Binder variants for an Actinomycetes phosphatase-domain protein

The target is a phosphotyrosine protein phosphatase I domain-containing protein from Actinomycetes.

Target sequence: MIVRQRILLFVCPHGAGKSRIAAAWFNGSAPPGWLATTAGITPQTEVSEHAPRLLAGTAVAELLDKAPPRPLTAVPGAAFTVAIDCPAEAVAPTVSWRLDNPGFDEAMGAELRTRAQDLAGLLGGEHSRSELEADRVIGPPDVEQATEVP

Starting binder: NYQQQLANLSPEERAEYLKQQKAKIERMKKIAEKYGFNPKVMEKVVKYVEKNGFSRRKVRFSRKLARKRGLPKGDFLFYYIIQIILVIIREEQ

Structure prediction before any mutation:
């Protein structure tokens, strides 16, 4: 069996802070066959000092990618792309995150951890294909179908 | 499988189910716009759901996670869309 490596790409304005923190937390959860990397719309020259600061003392501090920020064109073929606080038009992402806590403080670090770990859990906790196929029924005879909330 | 179960419904039940499914799909599209999902990706998600129906287990999981994170009740479809995208990615690779 060959384990295929899929790229999850986190993009933020400069590829140096928000995306780096998200990628470290994602990679710390190590979903099989996935690796997070980063890019910026307008890459700056170095990783932001906020990234190591907000990861200091965490289990993922050593997973911080310290390579120079890179442009989107340097990461072709990502399977899933997250744009963080940057224009979707510039990125064509799979999904965009607008952080509730964009201010480069502990709250932002916690929000990025939560969002990245949730995404990793969706990937790593995704049920097997057989479990998915078994769950595609219209409805079991003994379960109420609808609690629709607008 | 979903197609067989759909075929086992009476014509009236099938019509009502498909009407409700279309309404759920329209809500999913609105959530996708709200959260910035790529429209081309959403075309694949919609086609997948039309072919396979809504997974009850994934809906329950999406609602649980949305409650944990304090999202508006109808916004659980944000997590549902992500789960389907991941299934599509796995099936294409």
């Amino acid at each position: 069996m060959i384990v295929r490596q899929r790229i999850l790409l986190f993009v933020c304005p400069h590829g140096a802070g928000k995306s780096r923190i998200a990628a470290a937390w994602f990679n710390g959860s190590a979903p099989p066959g996935w690796l997070a990397t980063t890019a910026g719309i307008t890459p700056q020259t170095e990783v932001s000092e906020h990234a190591p600061r907000l990861l200091a003392g965490t289990a993922v501090a050593e997973l911080l990618d310290k390579a120079p920020p890179r442009p989107l064109t340097a990461v072709p073929g990502a399977a899933f792309t997250v744009a963080i606080d940057c224009p979707a038009e510039a990125v064509a992402p799979t999904v965009s995150w607008r952080l509730d806590n964009p201010g480069f403080d502990e709250a932002m670090g916690a929000e990025l951890r939560t969002r990245a770990q949730d995404l990793a859990g969706l990937l790593g906790g995704e049920h097997s294909r057989s479990e998915l196929e078994a769950d595609r029924v219209i409805g079991p005879p003994d379960v109420e179908q609808a609690t629709e909330v607008p | 499988n979903y197609q067989q179960q759909l075929a086992n419904l009476s014509p009236e039940e099938r019509a009502e189910y498909l009407k409700q499914q279309k309404a759920k799909i329209e809500r999913m599209k609105k959530i996708a716009e709200k959260y910035g999902f790529n429209p081309k990706v959403m075309e694949k998600v919609v086609k997948y759901v039309e072919k396979n129906g809504f997974s009850r287990r994934k809906v329950r999981f999406s609602r649980k996670l949305a409650r944990k994170r304090g999202l508006p009740k109808g916004d659980f479809l944000f997590y549902y869309i992500i789960q389907i995208i991941l299934v599509i990615i796995r099936e294409e690779q």

All the structures and effects that follow come from computation, and none has been measured in the laboratory.

1. We begin with Y35N+F37R+R56D+L86I. In the starting binder, our first parent sequence, Y35 grazes target V95 and S96, F37 rests on target V95, R56 meets target V143, and L86 nestles among target W34, F80, L122 and L123. This candidate ranks lower. The binder shifts, D56 pairs its backbone with target R136, and I86 keeps the two leucines but loses both aromatic rings. That thinner hydrophobic packing may be the cost, though we cannot single out one replacement.

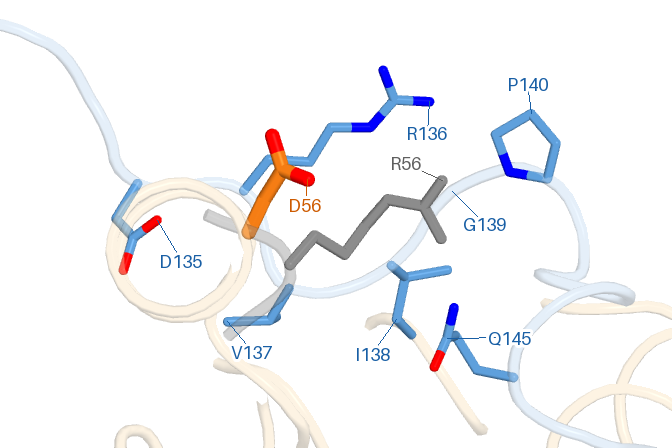
R56D is shown near target D135, R136 and V137, with the old side chain gray, the new one orange and target residues blue. Each close-up shows one of several predicted models, with close polar atoms joined by dashes; only those that persist from model to model count as bonds in the text.

2. Next comes R56M, replacing the helix 4 arginine that lies against target V143. The ranking is essentially unchanged. Methionine only brushes target I138, so the arginine's charge and contact seem dispensable here. We keep the parent sequence.

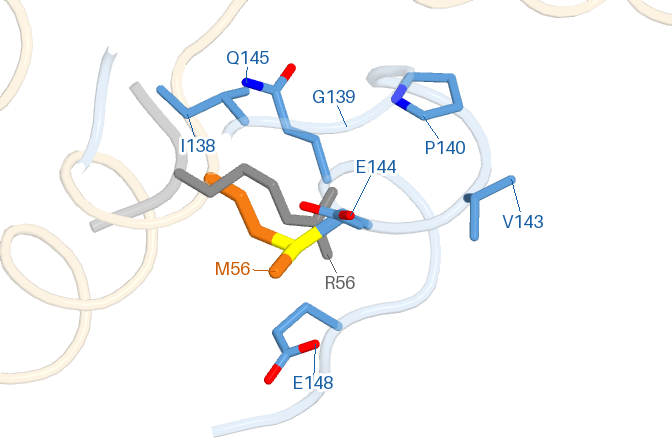
R56M appears with target I138, V143 and E148.

3. Now consider Y35R+N52G+V87R+R90N. Binder Y35 skims target V95 and S96, and binder N52 has no steady partner. On helix 5, V87 just reaches target E126, while R90 sits near another positive charge, target R129. The combination is predicted to boost binding and becomes the parent sequence. R87 forms a salt bridge with target E126, and N90 hydrogen-bonds to target R6. Better charge matching is a plausible reason, although all four replacements arrive together.

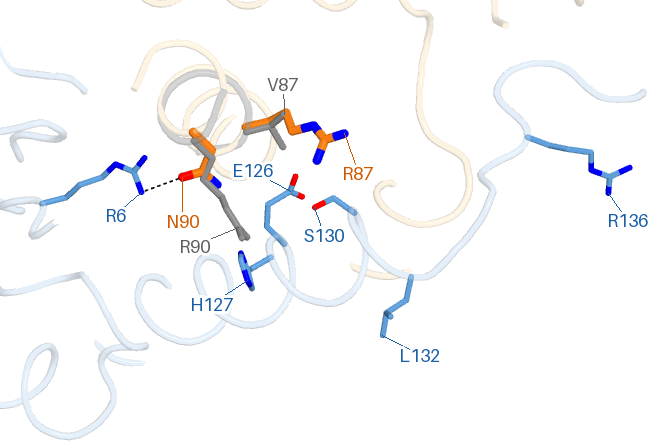
R90N and V87R are drawn with target R6, E126 and H127.

4. F61K puts lysine on helix 4 where a phenylalanine leans on target L122. The result is a poorer predicted binder. Lysine finds no lasting contact, which suggests that taking nonpolar cover away from this leucine is costly.

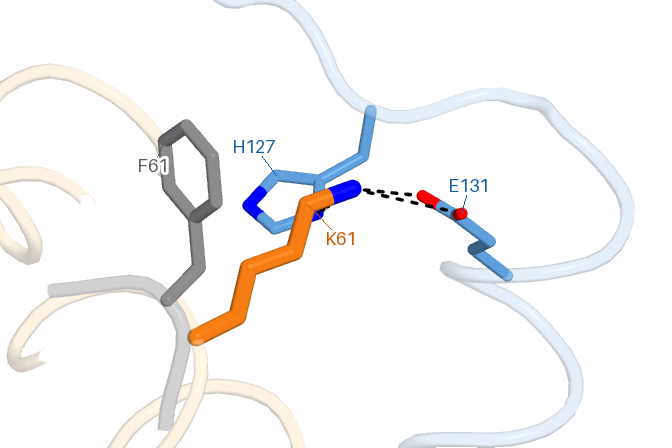
F61K is shown near target H127 and E131, with the old binder laid onto the new pose.

5. What about F54Y+R56W+F61Q+G74L? Loop residue F54 lightly touches target R136 and V137, and G74 grazes target V149. R56 now lies against target G139, and F61 against target L122. The candidate ranks about level, so the parent sequence stays. In a shifted pose, Y54 and Q61 have no steady partners and W56 meets target Q145. Binder L74 and F78 both settle on target L122, perhaps making up for the missing ring at 61.

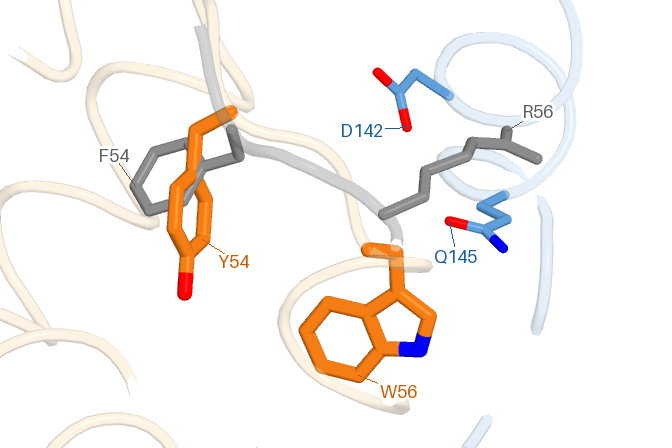
R56W and F54Y appear with target D142 and Q145, with the old binder overlaid on the new pose.

6. We turn to N38F+V41L+K58E+I89W. Loop residue N38 hydrogen-bonds to the backbone of target P93 and T94, and V41 rests on that threonine. K58 skirts target E126 and R129, while I89 fits against target A79 and F80. This candidate is predicted to bind far more weakly. F38 keeps the backbone bond to target T94 and L41 keeps its packing, but E58 lands near negatively charged target E133. W89 reaches target R4, R6 and A78 while leaving target F80, and binder F61 and L65 come off target L122. Repulsion and disturbed packing could both contribute.

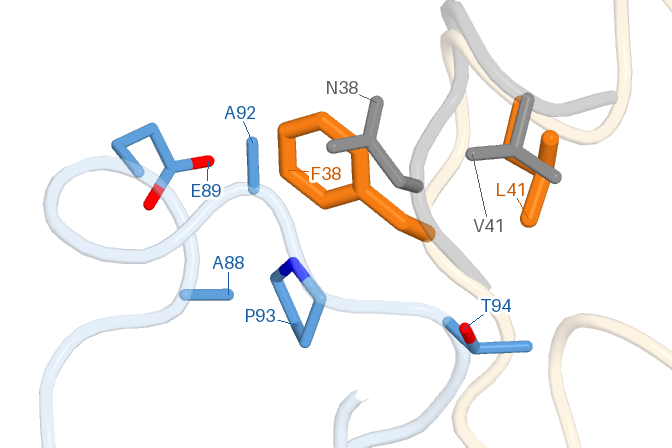
N38F and V41L are shown beside target A88, A92, P93 and T94.

7. G36T adds a side chain to a loop glycine whose backbone hydrogen-bonds with that of target S96. Predicted binding hardly moves, and the replacement is not kept. Threonine preserves the bond and adds packing on the serine, while binder Y79 loses its hold on target D118. The backbone pairing apparently does not require glycine.

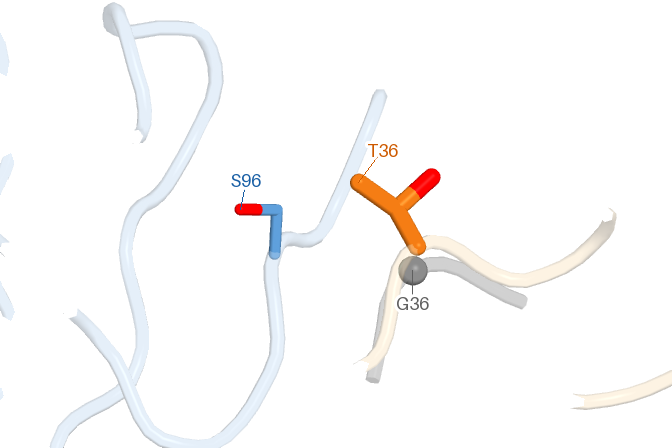
G36T is drawn next to target S96.

8. R87V returns valine to helix 5, in place of the arginine that bridges to target E126. The candidate ranks about the same, and R87 stays in the parent sequence. Valine only grazes target L132, so the salt bridge appears to add little in this background.

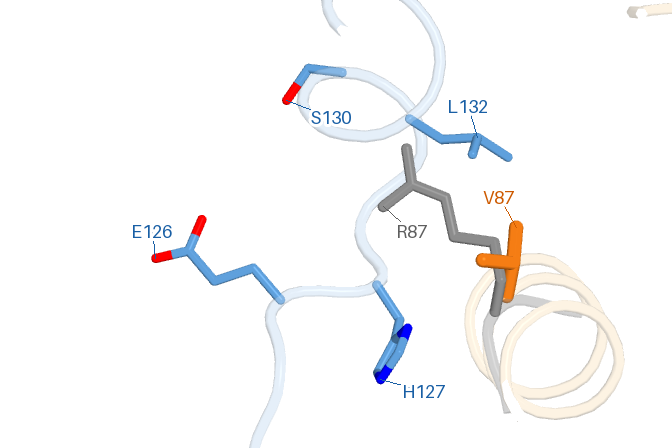
R87V appears with target E126, H127 and L132.

9. Next is L9F+G36L+R63H+I89L. Binder L9 touches target I138, G36 pairs with target S96, R63 lies against target Q145, and I89 covers target A79 and F80. This candidate ranks far lower. It cannot be placed reliably on the target, so we have no contacts with which to explain the drop.

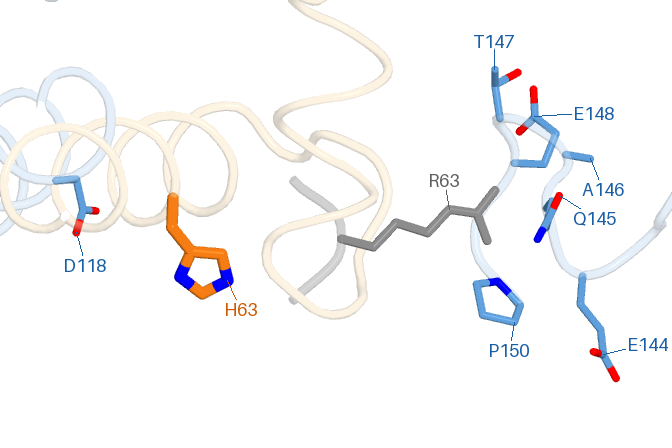
R63H is shown near target E144, Q145 and E148, with the variant laid onto the earlier design's pose.

10. R56I+R57Q+F61Q+S62V falls entirely on helix 4. The first three old residues contact target G139, D135 and L122 respectively, while S62 has no regular partner. Together these replacements are predicted to diminish binding sharply. The binder moves, Q57 meets target I138, I56 and Q61 make only glancing contacts, and V62 makes no steady one. Unlike candidate 5, this one has no L74 to stand in for F61, which may be part of the difference.

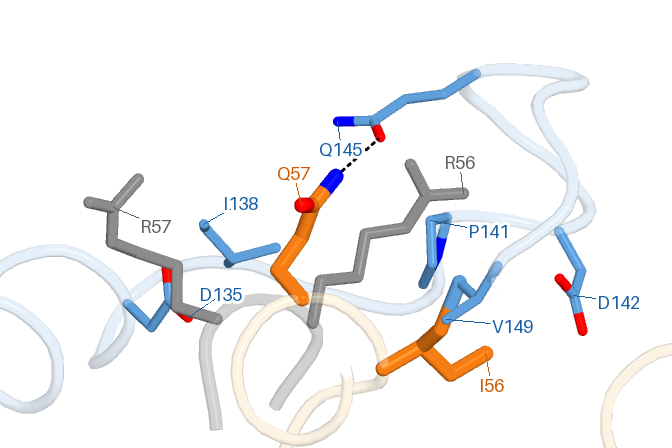
R57Q and R56I appear with target D135, I138 and D142, with the old binder superimposed on the new pose.

11. R35Y+G52N+N90R restores three starting residues. In the parent sequence, R35 brushes target V95 and S96, G52 has no stable contact, and N90 hydrogen-bonds to target R6. We get a better predicted binder, and we carry it forward. The restored residues touch the target only lightly, but binder Y17 and R56 gain hydrogen bonds to the backbone of target V137 and R136, so the benefit may be indirect. Only V87R now separates us from the start, so that replacement helps in this background, despite its small effect in candidate 8's.

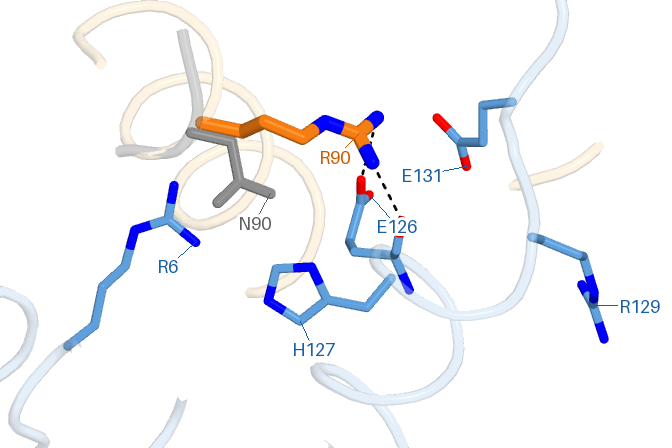
N90R is drawn among target R6, E126, H127 and E131.

12. Now take Q5M+R69K+L86P. On helix 1, Q5 hydrogen-bonds to the backbone of target I138. R69 touches target T114 and bridges to target D118, and L86 sits against target F80, L122 and L123. The candidate is a much poorer predicted binder. The pose changes, M5 meets target P140, and K69 keeps the salt bridge, but P86 holds only target L123. Proline lacks both leucine's reach and the backbone NH that a helix uses, making it the likeliest cause, though it is not tested alone.

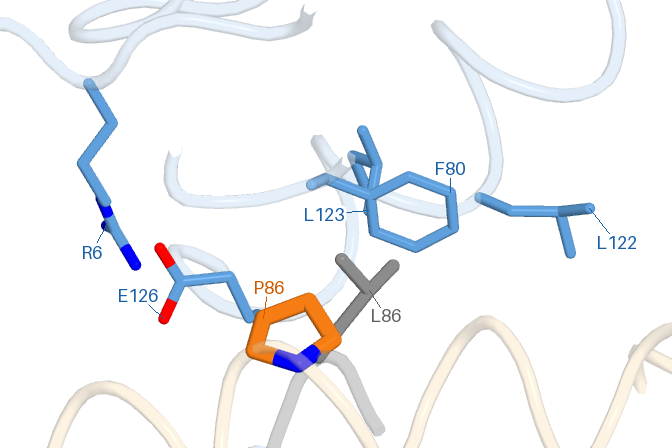
L86P is shown with target F80, L122 and L123.

13. In Y2Q+K58Q+R90E, the old Y2 rests on target V137 and I138, K58 bridges to target E126 and E131, and R90 hovers by those same glutamates. Binding is predicted to be far weaker. The binder shifts, Q2 loses steady contact, Q58 just reaches target H127, and E90 grazes target R6. Removing positive charge beside an acidic patch and adding negative charge probably hurts, as may losing the tyrosine's packing.

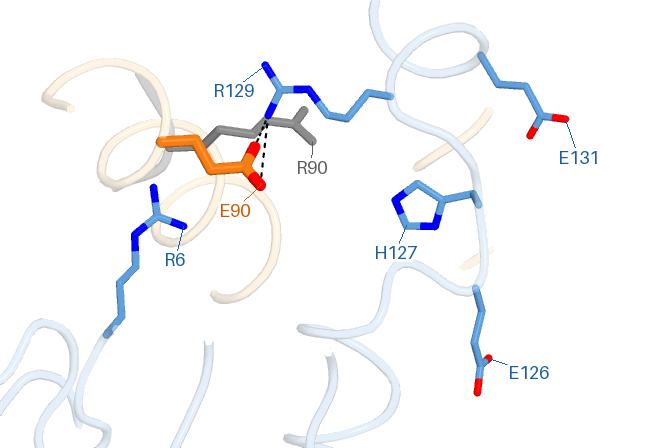
R90E appears near target R6, E126, R129 and E131.

14. F37V shrinks a loop residue whose ring lies on target V95. This candidate is predicted to bind more tightly and becomes the parent sequence. Valine itself only skims target T94 and V95, but binder F78 now settles on that target valine, and binder K58 gains a salt bridge to target D135. The smaller side chain may let its neighbors seat better.

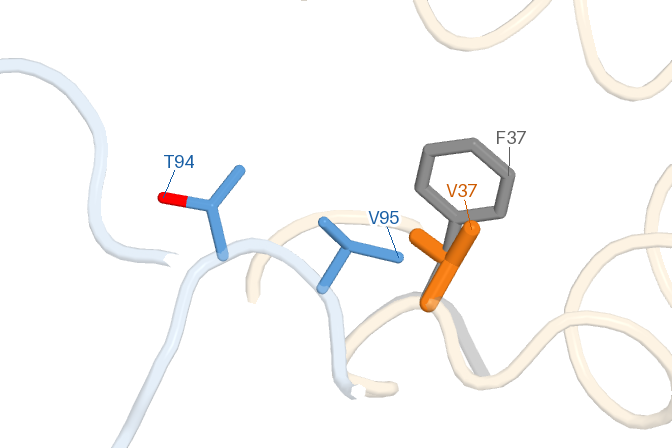
F37V is drawn beside target T94 and V95.

15. G36E places an acid at the loop glycine that pairs with the backbone of target S96. The ranking stays about where it is, as does the parent sequence. Glutamate keeps the backbone bond, leans on the serine and forms a salt bridge with target R98, while binder K58 loses its bridge to target D135. The gain and loss may cancel.

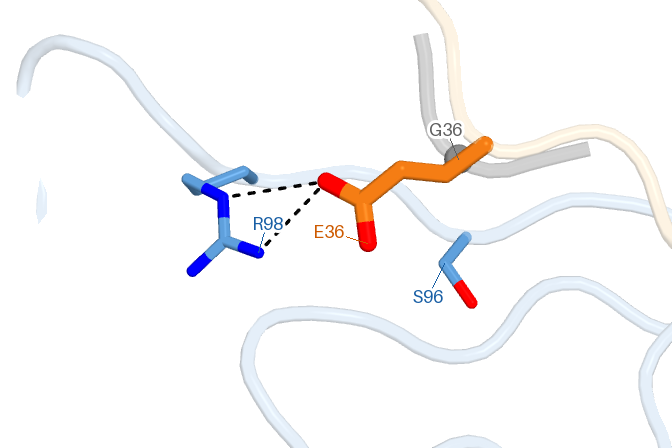
G36E is shown with target S96 and R98.

The best design overall is candidate 14, which is the start with F37V+V87R. It ranks far higher than the start, and its interface is predicted with confidence.

Final binder: NYQQQLANLSPEERAEYLKQQKAKIERMKKIAEKYGVNPKVMEKVVKYVEKNGFSRRKVRFSRKLARKRGLPKGDFLFYYIIQIILRIIREEQ

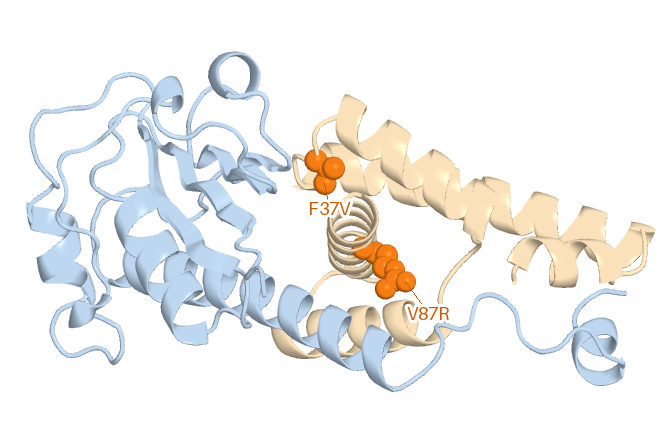
The whole final complex shows the target in pale blue and the binder in pale orange, with the side chains changed by F37V+V87R as orange spheres.

So what does this target want? The predictions favor a hydrophobic face on binder helix 5, with I82, I85, L86 and I89 covering the patch around target W34, F80, L122 and L123. They also favor nonpolar cover for target L122 from binder F61 and L65. Alongside, binder positions 36 and 38 pair their backbones with target S96 and T94. Position 36 tolerates threonine or glutamate, and position 37 does better with valine than with phenylalanine. Binder Y2, Q5 and Y17 gather around target I138.

Around this core, the predictions favor positive side chains facing the target's acids: binder K58 toward target E126 and D135, binder R69 toward target D118, and binder R87 and R90 near target E126. They disfavor removing binder F61 without other cover for target L122. On the less direct evidence of combined replacements, they also disfavor acids at binder positions 58 and 90, proline within helix 5, and side chains at 86 or 89 that give up contact with target F80.